Student: The target is a DUF4440 domain-containing protein.

Target sequence: MSDNTADTLLKELFDLEHRGWEAISSANADFYREMVTDDTVVVEHDGVGTGQDLVAEIEANDSPFVGFTLENPKLVRITDDSAVLTYRATAEVTGRDMVYRLYMTSVYARRDGAWRLLFHQQTPVSS

Starting nanobody, numbered sequentially: QVQLQESGGGLVQPGGSLRLSCAASGFTFSLDEMSWVRQAPGEGREWVSSISPDGAEIYYADSVKGRFTIARDNVKNTLYLLMDSLKSDDTAVYYCARVVMKMLGQKYSWGQGTQVTVSS

Folding the sequences together gives this model.
Amino acid sequence: MSDNTADTLLKELFDLEHRGWEAISSANADFYREMVTDDTVVVEHDGVGTGQDLVAEIEANDSPFVGFTLENPKLVRITDDSAVLTYRATAEVTGRDMVYRLYMTSVYARRDGAWRLLFHQQTPVSS
Amino acid sequence: QVQLQESGGGLVQPGGSLRLSCAASGFTFSLDEMSWVRQAPGEGREWVSSISPDGAEIYYADSVKGRFTIARDNVKNTLYLLMDSLKSDDTAVYYCARVVMKMLGQKYSWGQGTQVTVSS
Repeated sequence: MSDNTADTLLKELFDLEHRGWEAISSANADFYREMVTDDTVVVEHDGVGTGQDLVAEIEANDSPFVGFTLENPKLVRITDDSAVLTYRATAEVTGRDMVYRLYMTSVYARRDGAWRLLFHQQTPVSS
Repeated sequence: QVQLQESGGGLVQPGGSLRLSCAASGFTFSLDEMSWVRQAPGEGREWVSSISPDGAEIYYADSVKGRFTIARDNVKNTLYLLMDSLKSDDTAVYYCARVVMKMLGQKYSWGQGTQVTVSS
């Protein structure tokens, strides 16, 4: 693993997170169907859900993004095959004069040779 | 379960005013952003206005700035839209929406809508 530095893994998982945001923008639930596992946990301010709940919400999503920006990624490596990724997200829904700002946490683990999303939590950026 | 019930729509002449209300239950209203969205006949849904959980951040579509005022009462769990200087272009079904930002996108919960008709 000659290039398995924290910096390299950060880029890999952050690129994967970007692909996830693109998948939502295109209503591509298949991306997340592959990414979640039976034990995936999603924590939102309104409750705790499963990976299956997340997939179902993407399929039922009638509120498309008009744009998003992901920035300031940080990585906490747990093992060679597991890490915590955090970043800030800005998302636009209804035009240029409104944005959502969130601090994001995703936990990835490699299972059967592929990265899987095991945990997600988001924290709204307070005004 | 989330329930949103709009009221206050009706028929009004151009230049007139209406106040829409949305009664919310089944969630902690004070923690969520709320929005008004409208749909004219044969059109897609158009975002109108949004208000942050504490009411400190308020946003309007350009088409309604200066004419519409969004407000919330976190004690009564009620969202409001005061519409002034109404135009025929404002004719639409107006929906109250709860907006939750999820890890992979947004989740909207919608009311049934209230009809606003602006005609001479």

All structures and binding outcomes here are computed, not measured. What does E57P+R98T+Y108F do to the binder?

Tutor: It is predicted to be deleterious. These binder residues originally only graze the target: E57 at R101 and S127, R98 at D46, and Y108 at S63. The mutant has no reliable bound model, so contacts cannot explain the loss.

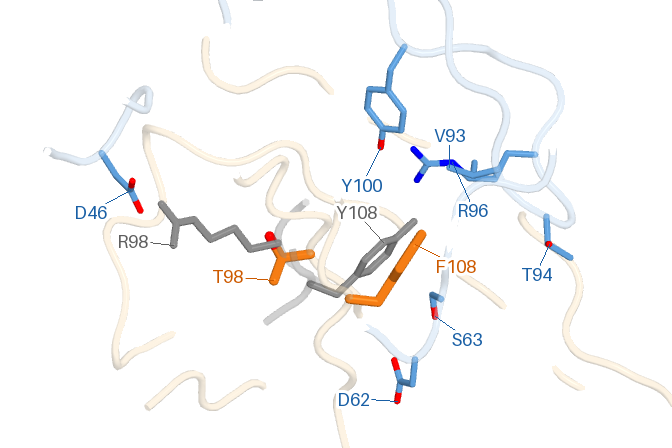
Binder Y108F and R98T with target D46, S63 and R96, showing old side chains in gray, new ones in orange and target residues in blue. Here and below, any dashes link polar atoms that lie close in one sampled model; the text goes by what most predictions agree on, which may be fewer bonds.

Student: What about K102T+G105N+Y108N?

Tutor: Predicted affinity decreases. Binder K102 forms salt bridges with target D46 and E57, which threonine cannot do. That may matter, but the mutations come together and the mutant's placement is uncertain.

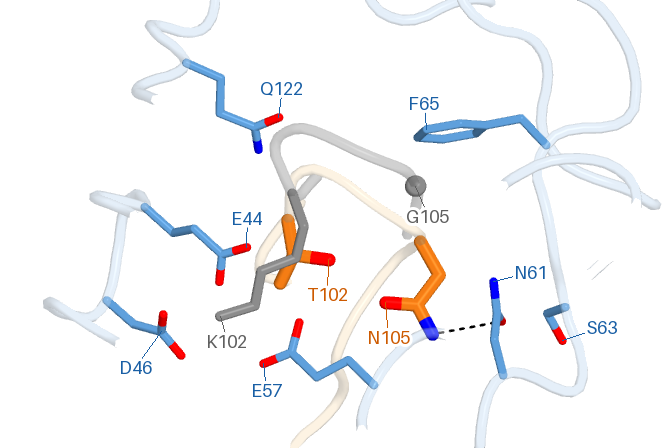
Binder K102T and G105N with target E44, D46, E57 and F65.

Student: And L31F+D32L+K107E?

Tutor: This is also predicted to be deleterious, so the starting design remains the baseline. Binder L31 and K107 have no stable contacts, while D32 hydrogen-bonds to target H45. Leucine's side chain cannot make that bond, a tentative explanation without a dependable pose.

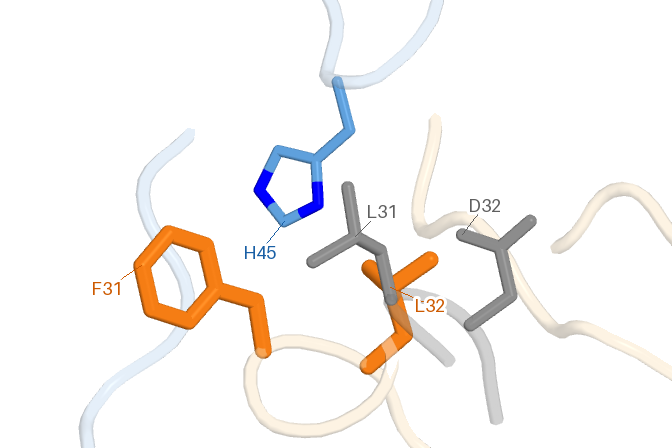
Binder D32L and L31F with target H45.

Student: How does L104Y fare?

Tutor: Predicted affinity increases, and this becomes the baseline. Leucine lies against target I24 and Y32, whereas tyrosine meets target E57, I58 and N61, with a backbone hydrogen bond to N61. Binder K102 also trades its salt bridge to target E57 for one to E44. The larger, partly polar ring seems to suit this mixed surface.

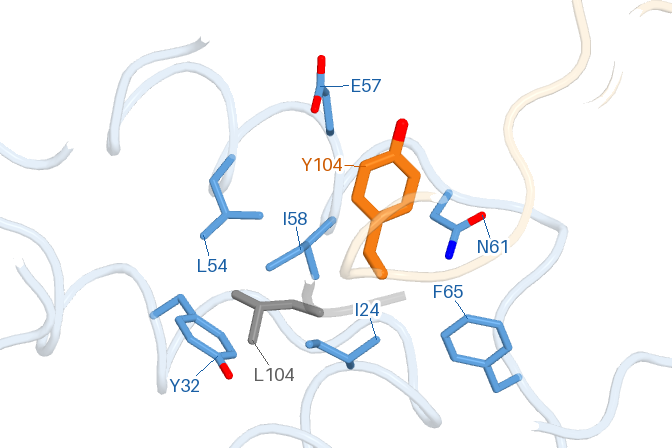
Binder L104Y with target I24, Y32, E57, I58 and N61.

Student: What happens with E57P+G105N?

Tutor: It is predicted to be deleterious. Asparagine adds a hydrogen bond to target E57, but proline loosens the contact with target S127, and binder M103 loses its backbone bond to target E44. The new bond may come at the price of shifting the CDR3 loop.

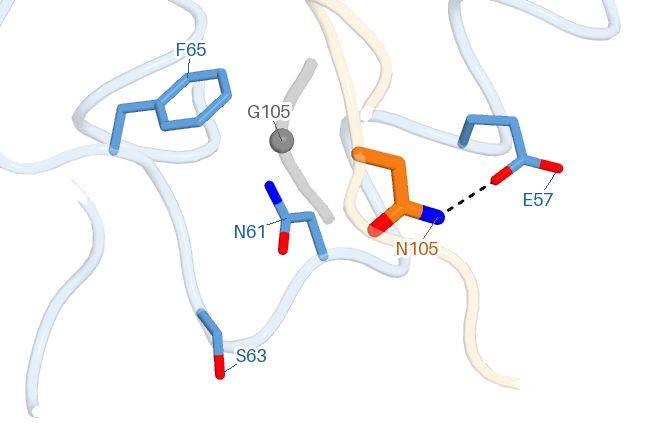
Binder G105N with target E57 and N61.

Student: And M101Q+G105Y?

Tutor: Predicted affinity decreases sharply. Binder M101 rests against target F65 and Y100, and G105 skims target N61, S63 and F65. Added polarity at 101 or bulk at 105 could be responsible, but the mutant cannot be placed with confidence.

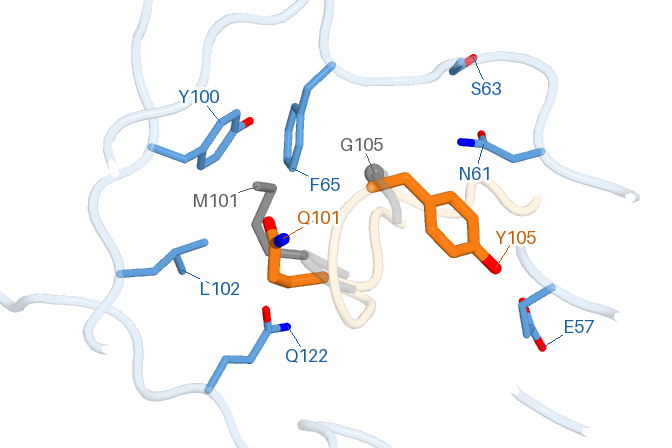
Binder M101Q and G105Y with target N61, S63, F65 and Y100.

Student: What does M101P do?

Tutor: It is predicted to be neutral, and the baseline keeps methionine. Proline touches target Y100 and L102 instead of F65 and Y100, preserving the backbone hydrogen bond to target Q122. A compact nonpolar residue appears sufficient.

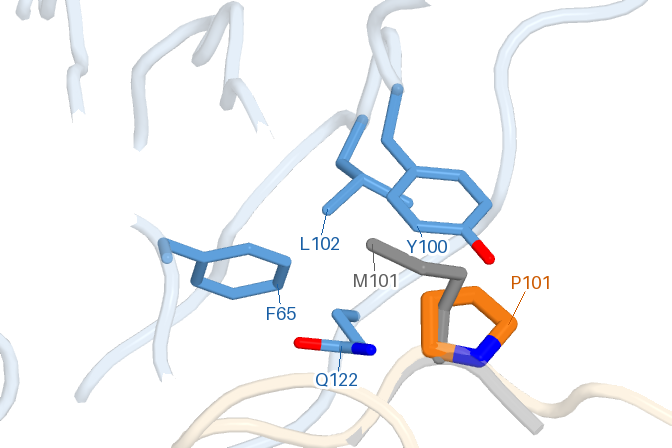
Binder M101P with target F65, Y100, L102 and Q122.

Student: How about Y59W+M101V+Q106L?

Tutor: Predicted affinity increases greatly, and all three enter the baseline. Tryptophan in CDR2 covers target M98, as tyrosine does. Valine retains methionine's contacts and adds target L102. Leucine gives up glutamine's hydrogen bond to target Y100 but still touches V93 and Y100, and now R96. Binder framework residue W47 also reaches target D97 and M98. Better nonpolar packing is a plausible cause, though no single mutation can take the credit.

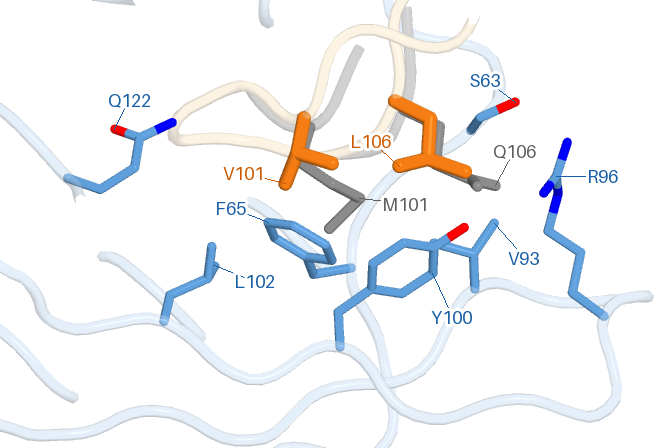
Binder M101V and Q106L with target V93, R96, Y100 and L102.

Student: What follows from S50M?

Tutor: It is predicted to be strongly deleterious. This CDR2 serine hydrogen-bonds to target R96, whereas methionine only lies against R96 and M98. Binder S35 also loses its bond to R96, and W47 its contacts with target D97 and M98. The longer side chain probably crowds this polar network.

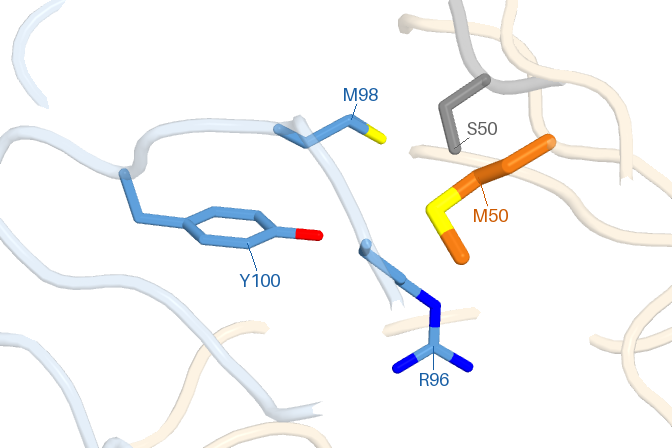
Binder S50M with target R96 and M98.

Student: And E33M+G105K?

Tutor: Predicted affinity decreases steeply. Binder E33 in CDR1 makes a salt bridge with target R96 and a hydrogen bond to Y100. Methionine exchanges these for contact with target M98, while lysine meets target N61. Binder S35 and S50 also release R96, suggesting that this network matters, although the lysine may share the blame.

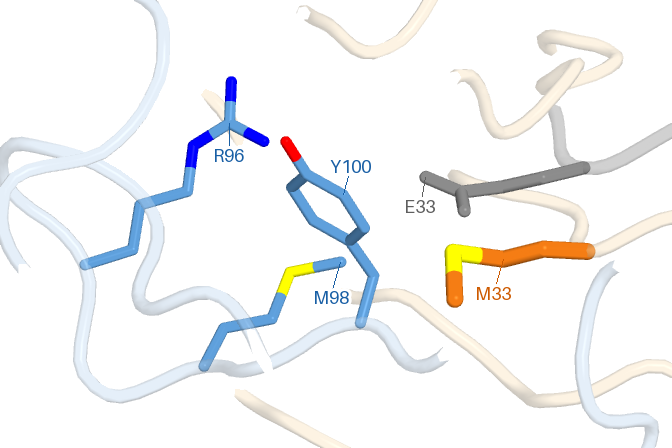
Binder E33M with target R96, M98 and Y100.

Student: What about D54S+Y108I?

Tutor: The pair is predicted to be beneficial and is carried forward. Aspartate only brushes target S127, whereas serine hydrogen-bonds to its backbone, as binder S52 now does too. Isoleucine largely gives up tyrosine's contacts with target S63 and R96. Since S127 ends the target chain shown, removing a nearby negative charge might help, but neither mutation is tested alone.

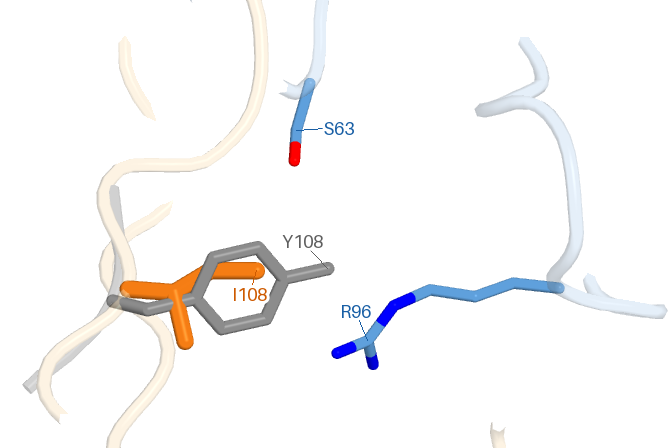
Binder Y108I with target S63 and R96.

Student: How does W59Y+K102R+M103P compare?

Tutor: Predicted affinity decreases. Tyrosine still touches target M98, but of lysine's salt bridges to target E44, D46 and E57, arginine keeps only the one to D46. Proline loses methionine's contact with target Y32 and, having no backbone NH, the hydrogen bond to E44. A poorer match to this acidic patch may contribute.

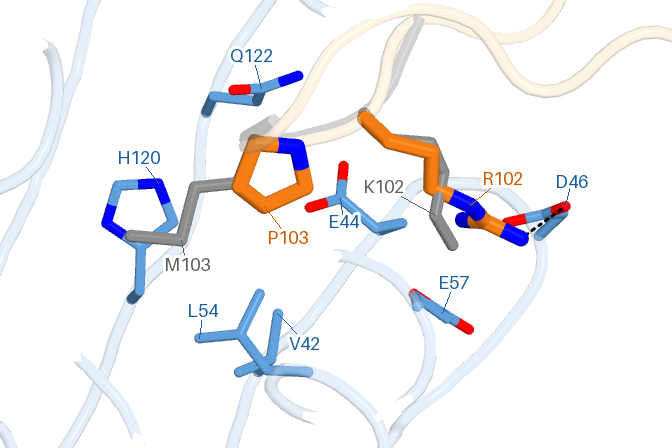
Binder M103P and K102R with target E44, D46, L54, E57 and H120.

Student: And S35D+G55L+V101M?

Tutor: It is predicted to be deleterious, even though aspartate turns serine's hydrogen bond to target R96 into a salt bridge and methionine adds contact with target L102. Leucine finds no lasting partner, and binder S54 loses its backbone-to-backbone bond with target S127. Replacing glycine may distort CDR2, but the cause is not isolated.

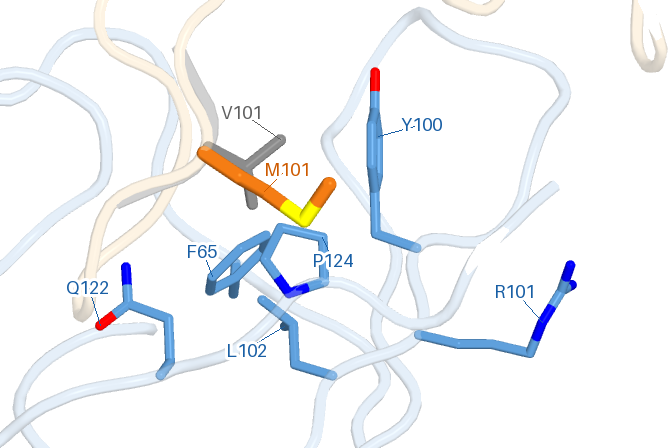
Binder V101M with target Y100, L102, Q122 and P124.

Student: What does Y104W do?

Tutor: Predicted affinity is essentially unchanged, so tyrosine stays. Tryptophan keeps the hydrogen bonds to target E57, N61 and F65 and most of the packing. Either large aromatic seems to fit.

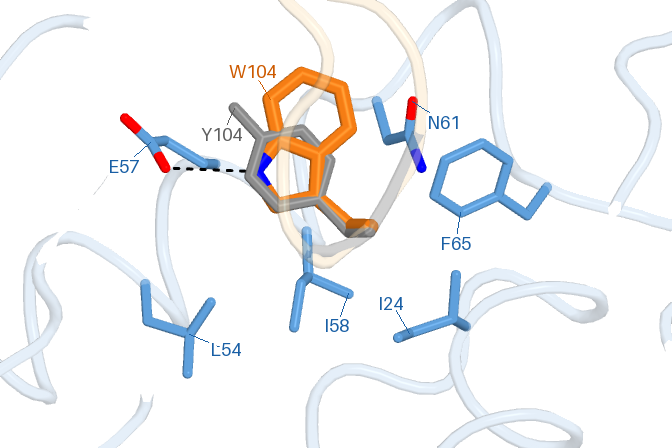
Binder Y104W with target I24, E57, I58, N61 and F65.

Student: And S35K+Y104T?

Tutor: This mutant is predicted to be highly deleterious. Lysine puts a positive charge beside target R96, where serine offers a hydrogen bond. Threonine retains target I24, I58 and E57 but loses tyrosine's contacts with L54, N61 and F65. Both repulsion and reduced coverage could contribute.

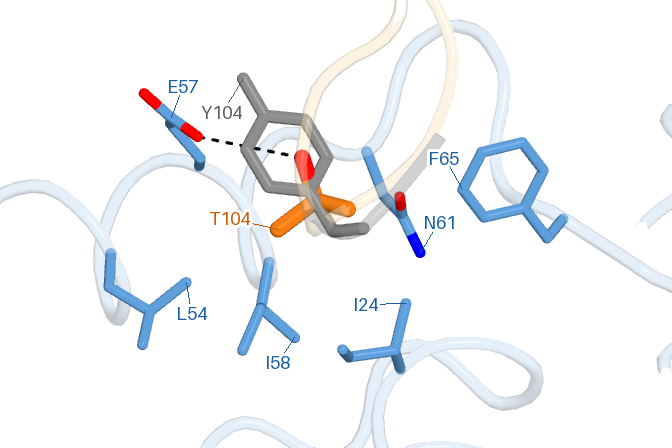
Binder Y104T with target I24, L54, E57, I58 and N61.

Student: What about S52D?

Tutor: It is predicted to be neutral and is not kept. Aspartate has no stable partner, and binder positions 52 and 54 both lose their hydrogen bonds to target S127, while V101 regains target F65. Those bonds may therefore matter little, which cautions against crediting them for the gain from D54S+Y108I.

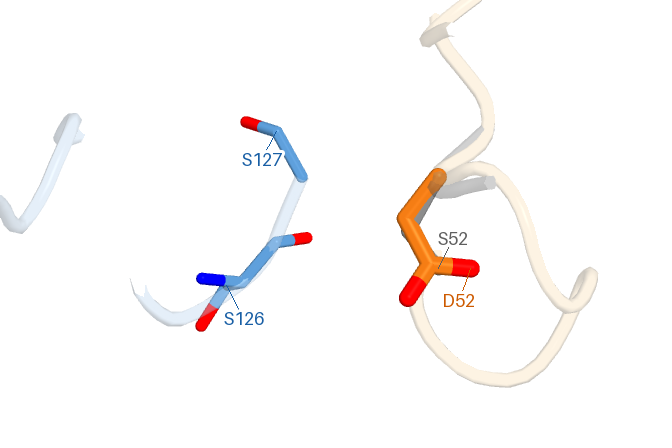
Binder S52D with target S126 and S127.

Student: Which design comes out best overall?

Tutor: The one carrying D54S+Y59W+M101V+L104Y+Q106L+Y108I. Its predicted binding is far better than that of the start, and its interface is modelled with confidence.

Its sequence: QVQLQESGGGLVQPGGSLRLSCAASGFTFSLDEMSWVRQAPGEGREWVSSISPSGAEIWYADSVKGRFTIARDNVKNTLYLLMDSLKSDDTAVYYCARVVVKMYGLKISWGQGTQVTVSS

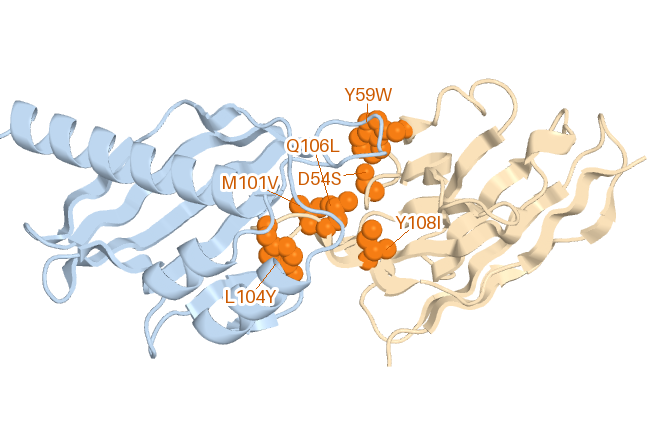
The whole final complex, with the target in pale blue, the binder in pale orange and side chains that differ from the start as orange spheres.

Student: So what does this target want from a binder?

Tutor: The predictions favor a CDR3 that combines nonpolar packing with backbone hydrogen bonds to target E44, N61, S63, F65 and Q122. The clearest gain comes from a large aromatic at binder 104, against target I24, E57 and I58. The best design also has lysine at 102 for target E44, D46 and E57, methionine at 103 against target Y32, L54 and H120, and nonpolar residues at 101 and 106 around target Y100.

Outside CDR3, they favor surrounding target R96 with glutamate at binder 33 and small polar serines at 35 and 50. Binder W47 and W59 cover target M98, and binder D32 hydrogen-bonds to target H45.

They disfavor methionine's bulk at binder 50. Judging only from combined mutations, they also disfavor a positive charge at 35, losing the charge at 33 or 102, proline at 103, a small residue at 104, and replacing glycine at 105.